Side-chain edits in a minibinder against a PadR family regulator

A lone cysteine sat in a loop at the binding site of the target, a PadR family transcriptional regulator from Eubacteriales. All structures and binding effects described here were predicted by computation, and none was measured in a laboratory.

Target sequence: MANRSNFYKLEMLILSILKKEDCYGYQITKSIKERSKGVISVGDGTMYNILYKMMDEGFVSSYDKIVGRKVRVYYHLEESGRKYLDEL

Starting binder sequence: MSREERFLYLLGAAMEKIPDFPDNVAAAQDPSLSEEERERAERKANRQLRWVIREGERALEEEERREAAQ

Computed backbone of the complex, before any changes:
Amino acid sequence: MANRSNFYKLEMLILSILKKEDCYGYQITKSIKERSKGVISVGDGTMYNILYKMMDEGFVSSYDKIVGRKVRVYYHLEESGRKYLDEL
Amino acid sequence: MSREERFLYLLGAAMEKIPDFPDNVAAAQDPSLSEEERERAERKANRQLRWVIREGERALEEEERREAAQ
């Protein structure tokens, strides 16, 4: 239905965040919303769809990390993703 | 404060320098506008977002250079 990317630069934003530090998904969505003062609000489904597309393309990978008593899925920027980010 | 948290703080500060950015984001999602009008607003919002990301990165690198020189 809505195949139009609302903000194609969301890939750029997410990759820029991961370039600074590996992050888990909720950390990414919460930080974007807080720092944009709600102007940019990325739904969990949309954010994960973008991450999964970039993982399929080899730009991002994921791994499990134990934080306290919880297991969180962290996302990591791969070298090919860094190169893609440089072109954006 | 982690590098990621500092970057996002600086990104927020950069967004405050573009007062019409929220208007462009809202227009891109406004169902009362034509598709063409929404696409124009989306392109403007994306250009502004690109600038904000670049400015946040530049500001972070500047802070890191100053810290390394201390």

The binder had 70 residues and met the target with three helices. Helix 1 ran from the cysteine, target C23, across target I17 and K20 to R35, S36 and K37. Helix 2 covered target F7, V39 and I40, while helix 3 followed the target from N6 past M12 and L13 to K20. Each variant was made from the template, meaning the best design up to that point, and was compared with it.

1. Variant Y9W had a lower predicted affinity for the target than the template. Binder Y9, in helix 1, had only grazed target R35, and with tryptophan there the binder could not be placed reliably on the target. The larger ring may have been hard to accommodate, although so faint an original contact explained little. The starting design remained the template.

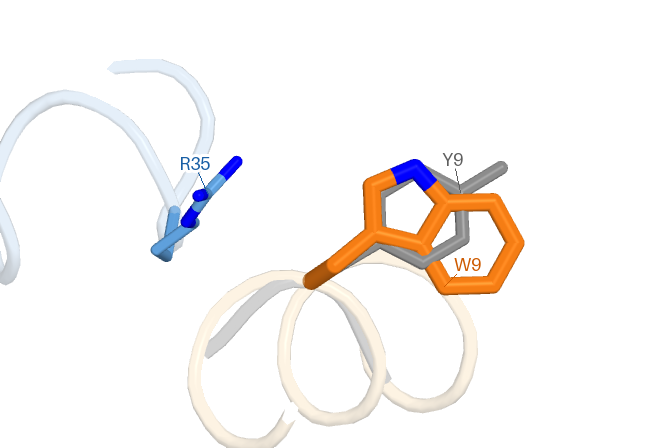
Y9W beside target R35, with the old side chain in gray, the new one in orange and the target in blue. Each close-up shows one of several predicted models, with close polar atoms joined by dashes; the text follows the consensus of the predictions, so the two can differ.

2. With E4D, the binder was expected to bind the target far less avidly. Binder E4, early in helix 1, had rested against target C23, close to the like charge of target E21. The variant yielded no dependable model of the complex. Aspartate kept the negative charge on a side chain one carbon shorter, so it probably preserved the repulsion while giving up reach toward the cysteine.

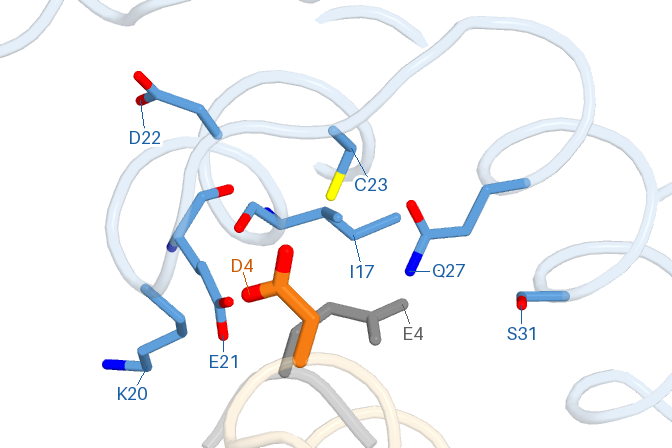
E4D among target I17, E21, C23, Q27 and S31.

3. The modelled interaction of the F21W variant lost much of its strength against the template. Binder F21, in helix 2, had lain on the nonpolar target loop residues V39 and I40, and after the edit the binding arrangement was uncertain. Tryptophan is also aromatic, so the loss suggested that the size and shape of the ring mattered against this loop.

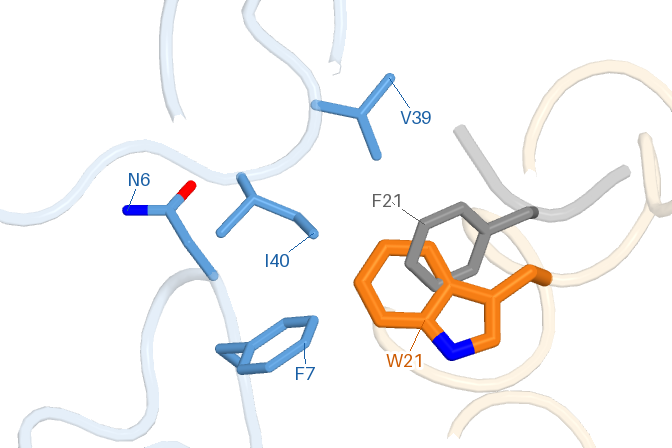
F21W with target N6, F7, V39 and I40.

4. With L8M, the computed complex seemed far more tightly bound. Binder L8, in helix 1, had touched target I17, S31 and R35. Methionine kept those partners and also reached target I32, while binder R3 came to rest on target K20. The longer, unbranched side chain probably followed the surface between the target's isoleucines better than the forked end of leucine could. This variant became the template.

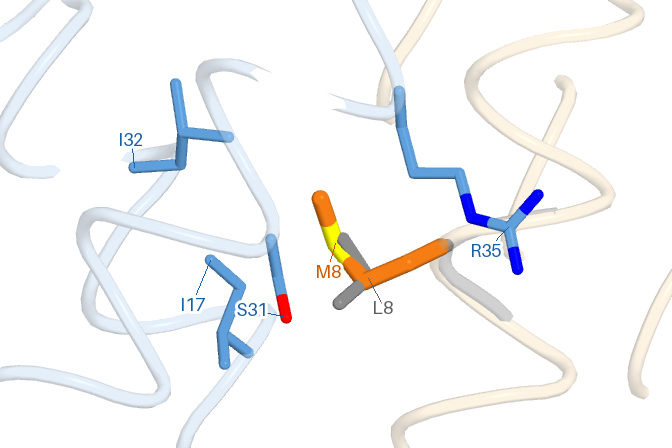
L8M against target I17, S31, I32 and R35.

5. Variant S2R had a much lower predicted affinity than the template. Binder S2, in the loop before helix 1, had formed a hydrogen bond with target E21. Arginine instead lay against that glutamate and made a salt bridge, and the close approach of binder E4 to the same negative charge disappeared. These apparently favorable changes did not explain the loss. One possibility was that serine also capped the start of the helix, a role that suits arginine poorly.

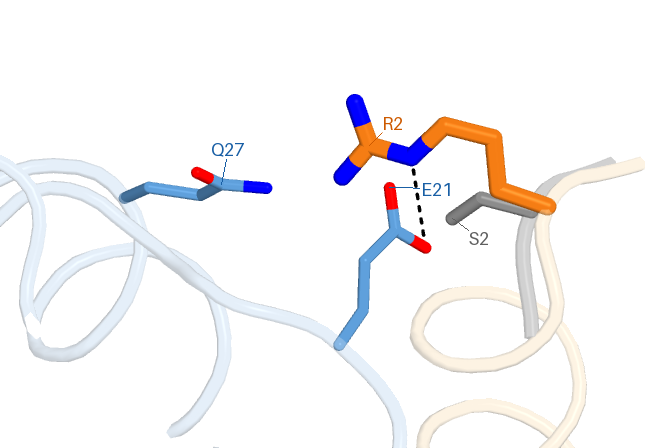
S2R near target E21 and Q27.

6. With N46L, the binder was predicted to hold the target far less avidly. In the template, binder N46 of helix 3 had sat against target K9, whereas the leucine variant had no trustworthy placement. Leucine is close to asparagine in size, but its side chain cannot form hydrogen bonds, so this part of the target may have needed a polar partner.

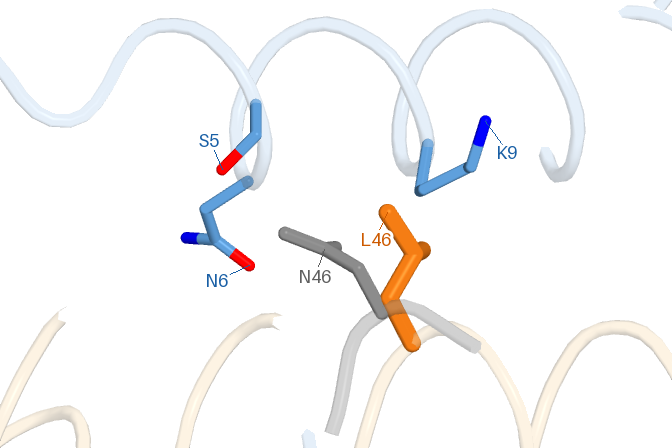
N46L, overlaid on the template's pose, with target S5, N6 and K9.

7. The interaction made by the F7V variant was computed to be far weaker than the template's. Binder F7, in helix 1, had spread across target S16, I17 and K20. With valine, no convincing bound arrangement emerged. A short, beta-branched side chain probably could not cover the same stretch of target helix, and valine is also a relatively poor helix former.

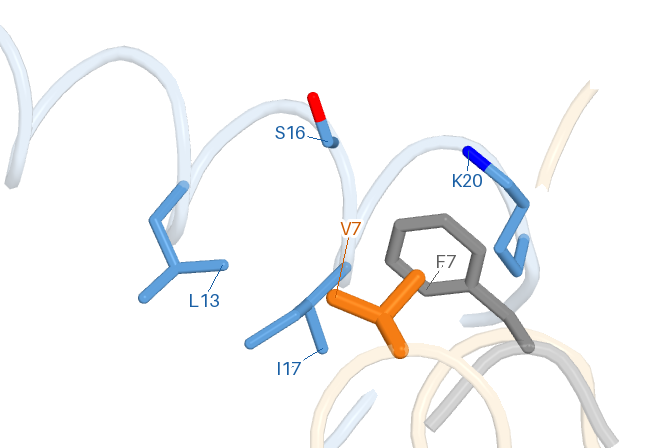
F7V, superimposed on the template's pose, with target L13, S16, I17 and K20.

8. With I53S, the complex seemed far more loosely bound in the prediction. Binder I53, in helix 3, had nestled against target M12 and L13, and the serine variant could not be positioned with any certainty. A small hydroxyl-bearing side chain presumably left this hydrophobic patch poorly covered, forfeiting the benefit of keeping it away from water.

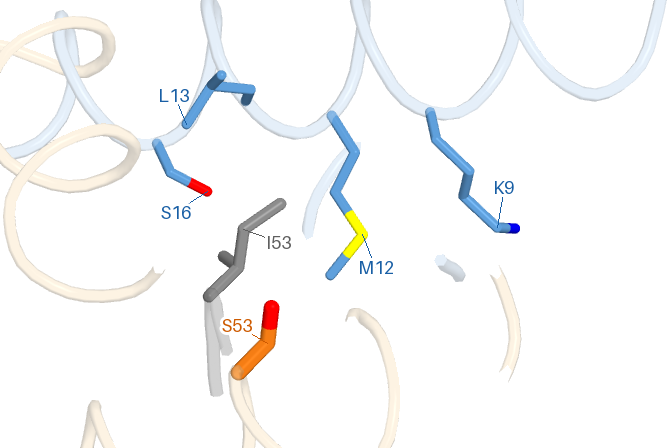
I53S, laid onto the template's pose, with target K9, M12, L13 and S16.

9. Variant F7Y fell far below the template in computed affinity. Tyrosine at binder position 7 met target S16, I17 and K20, just as phenylalanine had, so the contacts alone did not account for the result. The only chemical difference was a hydroxyl group, which may have crowded the site or been partly buried without a good hydrogen-bonding partner. Phenylalanine stayed in the template.

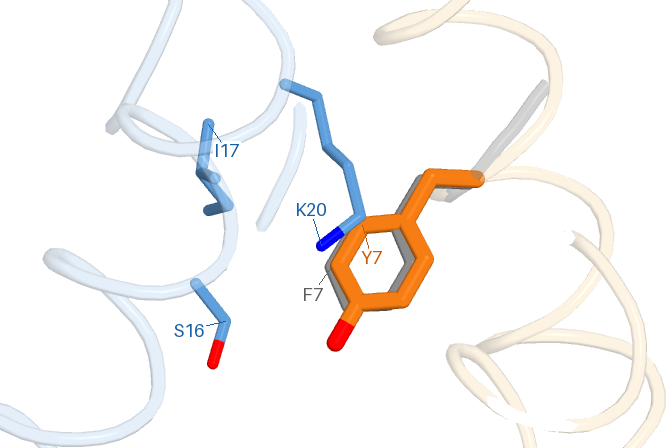
F7Y against target S16, I17 and K20.

10. With R54V, the binder was expected to bind the target about as before. Binder R54, in helix 3, had leaned on target M12, which valine scarcely reached. Elsewhere, binder R3 came close to the like charge of target K20. The arginine's contact with the methionine therefore appeared to contribute little on balance. The edit was not carried forward.

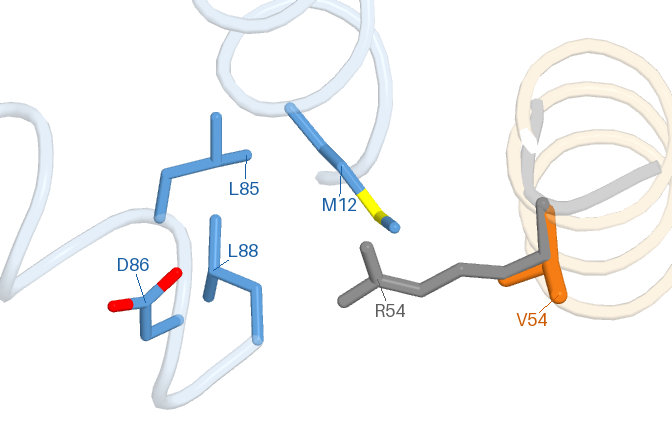
R54V with target M12, L85, D86 and L88.

11. The modelled interaction of the E4M variant gained greatly in strength over the template. Binder E4 had touched target E21 and C23 and formed hydrogen bonds with target Q27 and S31, but its charge had been close to that of E21. Methionine lay against target I17, E21, C23 and Q27, with a backbone hydrogen bond to E21. Relief of the repulsion and new nonpolar contact with I17 probably outweighed the lost side-chain hydrogen bonds. The template now carried E4M and L8M.

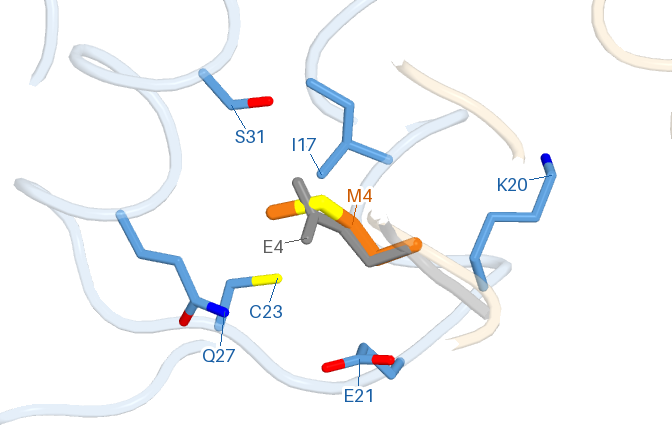
E4M among target I17, K20, E21, C23, Q27 and S31.

12. With M4Q, the predicted complex seemed much more loosely bound. Glutamine kept contact with target I17 and E21 and picked up K20, but gave up C23, Q27 and the backbone hydrogen bond. Binder R3 also came off target K20, and binder M8 off target I32. Since glutamine is uncharged and about as long as methionine, the comparison suggested that neutrality was not enough and that nonpolar character mattered here. Binder M4 was retained.

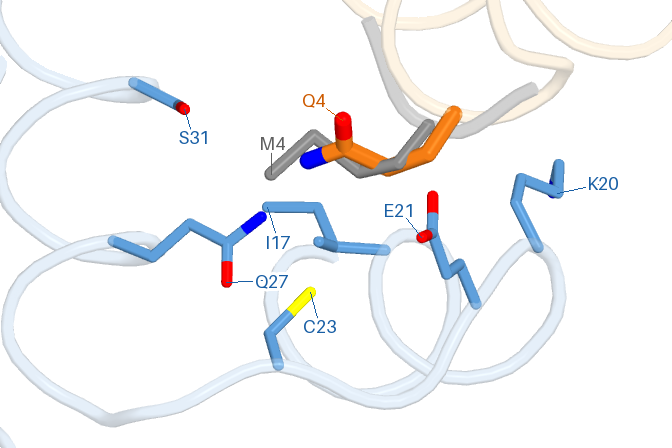
M4Q with target I17, K20, E21, C23 and Q27.

13. Variant Y9Q was similar to the template in predicted affinity. By this stage binder Y9 rested on target R35, and glutamine did the same. An aromatic ring thus seemed unnecessary at this position, and the earlier loss with tryptophan looked more like a cost of bulk than a need for tyrosine. The template was left as it was.

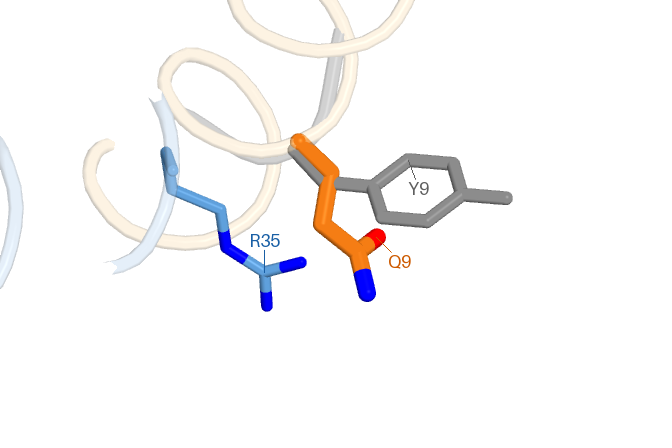
Y9Q beside target R35.

14. With E42R, the binder was computed to bind about as avidly as before. Binder E42, in helix 3, had only brushed target N6 and F7, whereas arginine lay against N6 and formed a hydrogen bond with it. A polar contact at the rim of an interface competes with water, which may be why it brought no clear benefit. The edit was not kept.

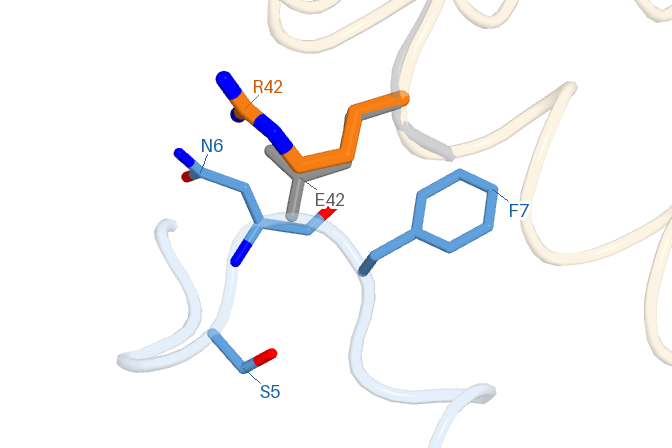
E42R near target S5, N6 and F7.

15. The interaction made by the P22M variant was predicted to lose strength against the template. Binder P22, in helix 2, had touched target V39, and methionine touched both V39 and S36. However, binder F21 lost its contact with target V39, and binder L49 its contact with target I40. The longer side chain, or the loss of proline's rigidity, may have unsettled neighboring hydrophobic packing that was worth more than the added contact.

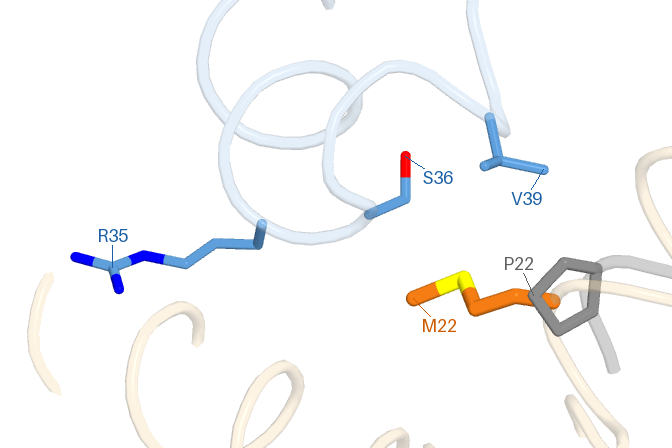
P22M with target R35, S36 and V39.

16. With I18V, the modelled complex seemed about as tightly bound as the template. Binder I18 lay in the loop between helices 1 and 2, and neither it nor valine made lasting contact with the target. Trimming one carbon away from the interface apparently mattered little, and the template kept isoleucine.

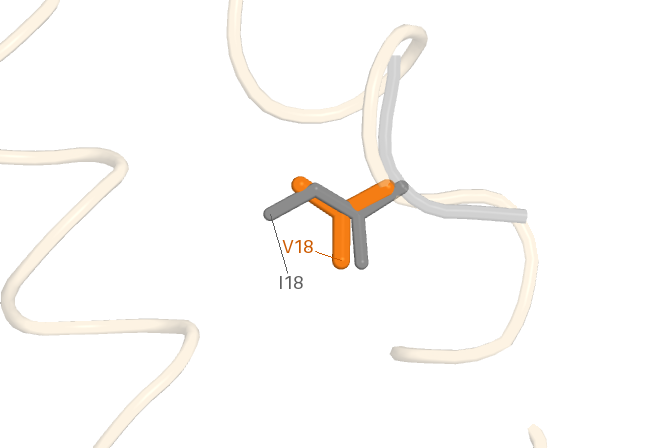
I18V, with no target residue near enough to be drawn.

17. Variant A28F had much the same computed affinity as the template. Binder A28, in helix 2, had been only just within reach of target F7, and the new phenylalanine settled against that ring. The added contact did not explain the unchanged outcome, though the cost of holding a large side chain in place may have offset it. The edit was not adopted.

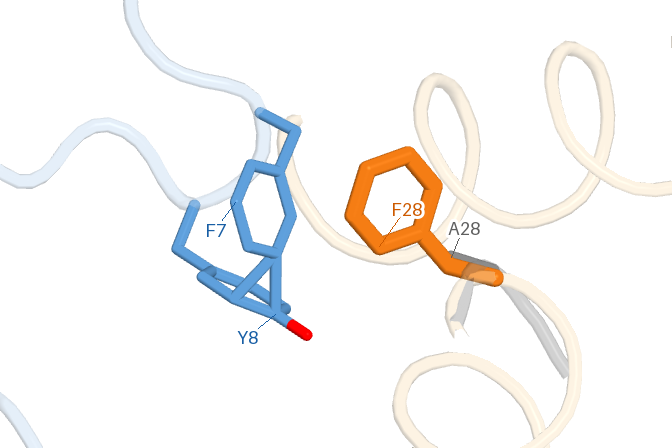
A28F beside target F7 and Y8.

18. With I53W, the binder was expected to bind the target much less avidly. Tryptophan met target S16 instead of M12 and L13, which isoleucine had covered. Binder F7 also lost target I17, and binder R54 lost target M12. The bulky ring probably did not fit the patch and disturbed the packing of helix 1 as well. Together with I53S, this pointed to a need for a medium-sized nonpolar side chain.

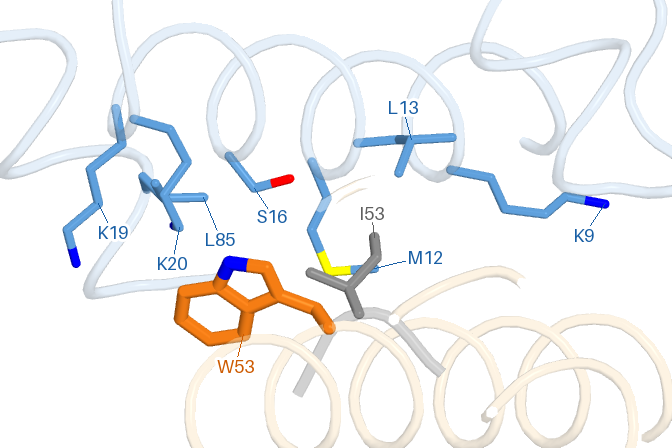
I53W among target M12, L13, S16, K19 and K20.

The best design overall carried E4M and L8M. It was predicted to bind far more strongly than the starting design, and its interface was modelled with confidence.

Final binder sequence: MSRMERFMYLLGAAMEKIPDFPDNVAAAQDPSLSEEERERAERKANRQLRWVIREGERALEEEERREAAQ

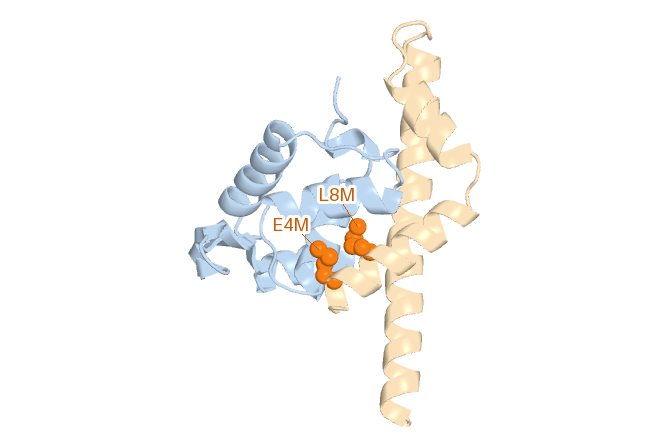
The whole final complex, with the target in pale blue, the binder in pale orange and the side chains changed by E4M and L8M as orange spheres.

Against this target, the predictions favored a nonpolar face on helix 1, with binder positions 4, 7 and 8 gathered around target I17. Methionine suited position 4, beside target E21 and C23, and position 8, where it reached target I32. Position 7 did best with phenylalanine. Elsewhere on the binder, the predictions favored keeping F21 and P22 on the target loop around V39, the medium-sized I53 on target M12 and L13, and the small, polar S2 beside target E21. They also favored asparagine at binder position 46, which in the final model formed hydrogen bonds with the backbone of target Y8 and K9. Binder positions 18, 28, 42 and 54 each tolerated the one edit tried, and position 9 accepted glutamine, all without a clear gain.

The changes to avoid in the binder, according to the predictions, were acidic or polar side chains at position 4, smaller or hydroxyl-bearing ones at 7 and 53, and tryptophan at 9, 21 or 53. Added contacts alone were a poor guide, as arginine at 2 and methionine at 22 showed. The predicted gains came from flexible, nonpolar side chains that extended the packing around target I17.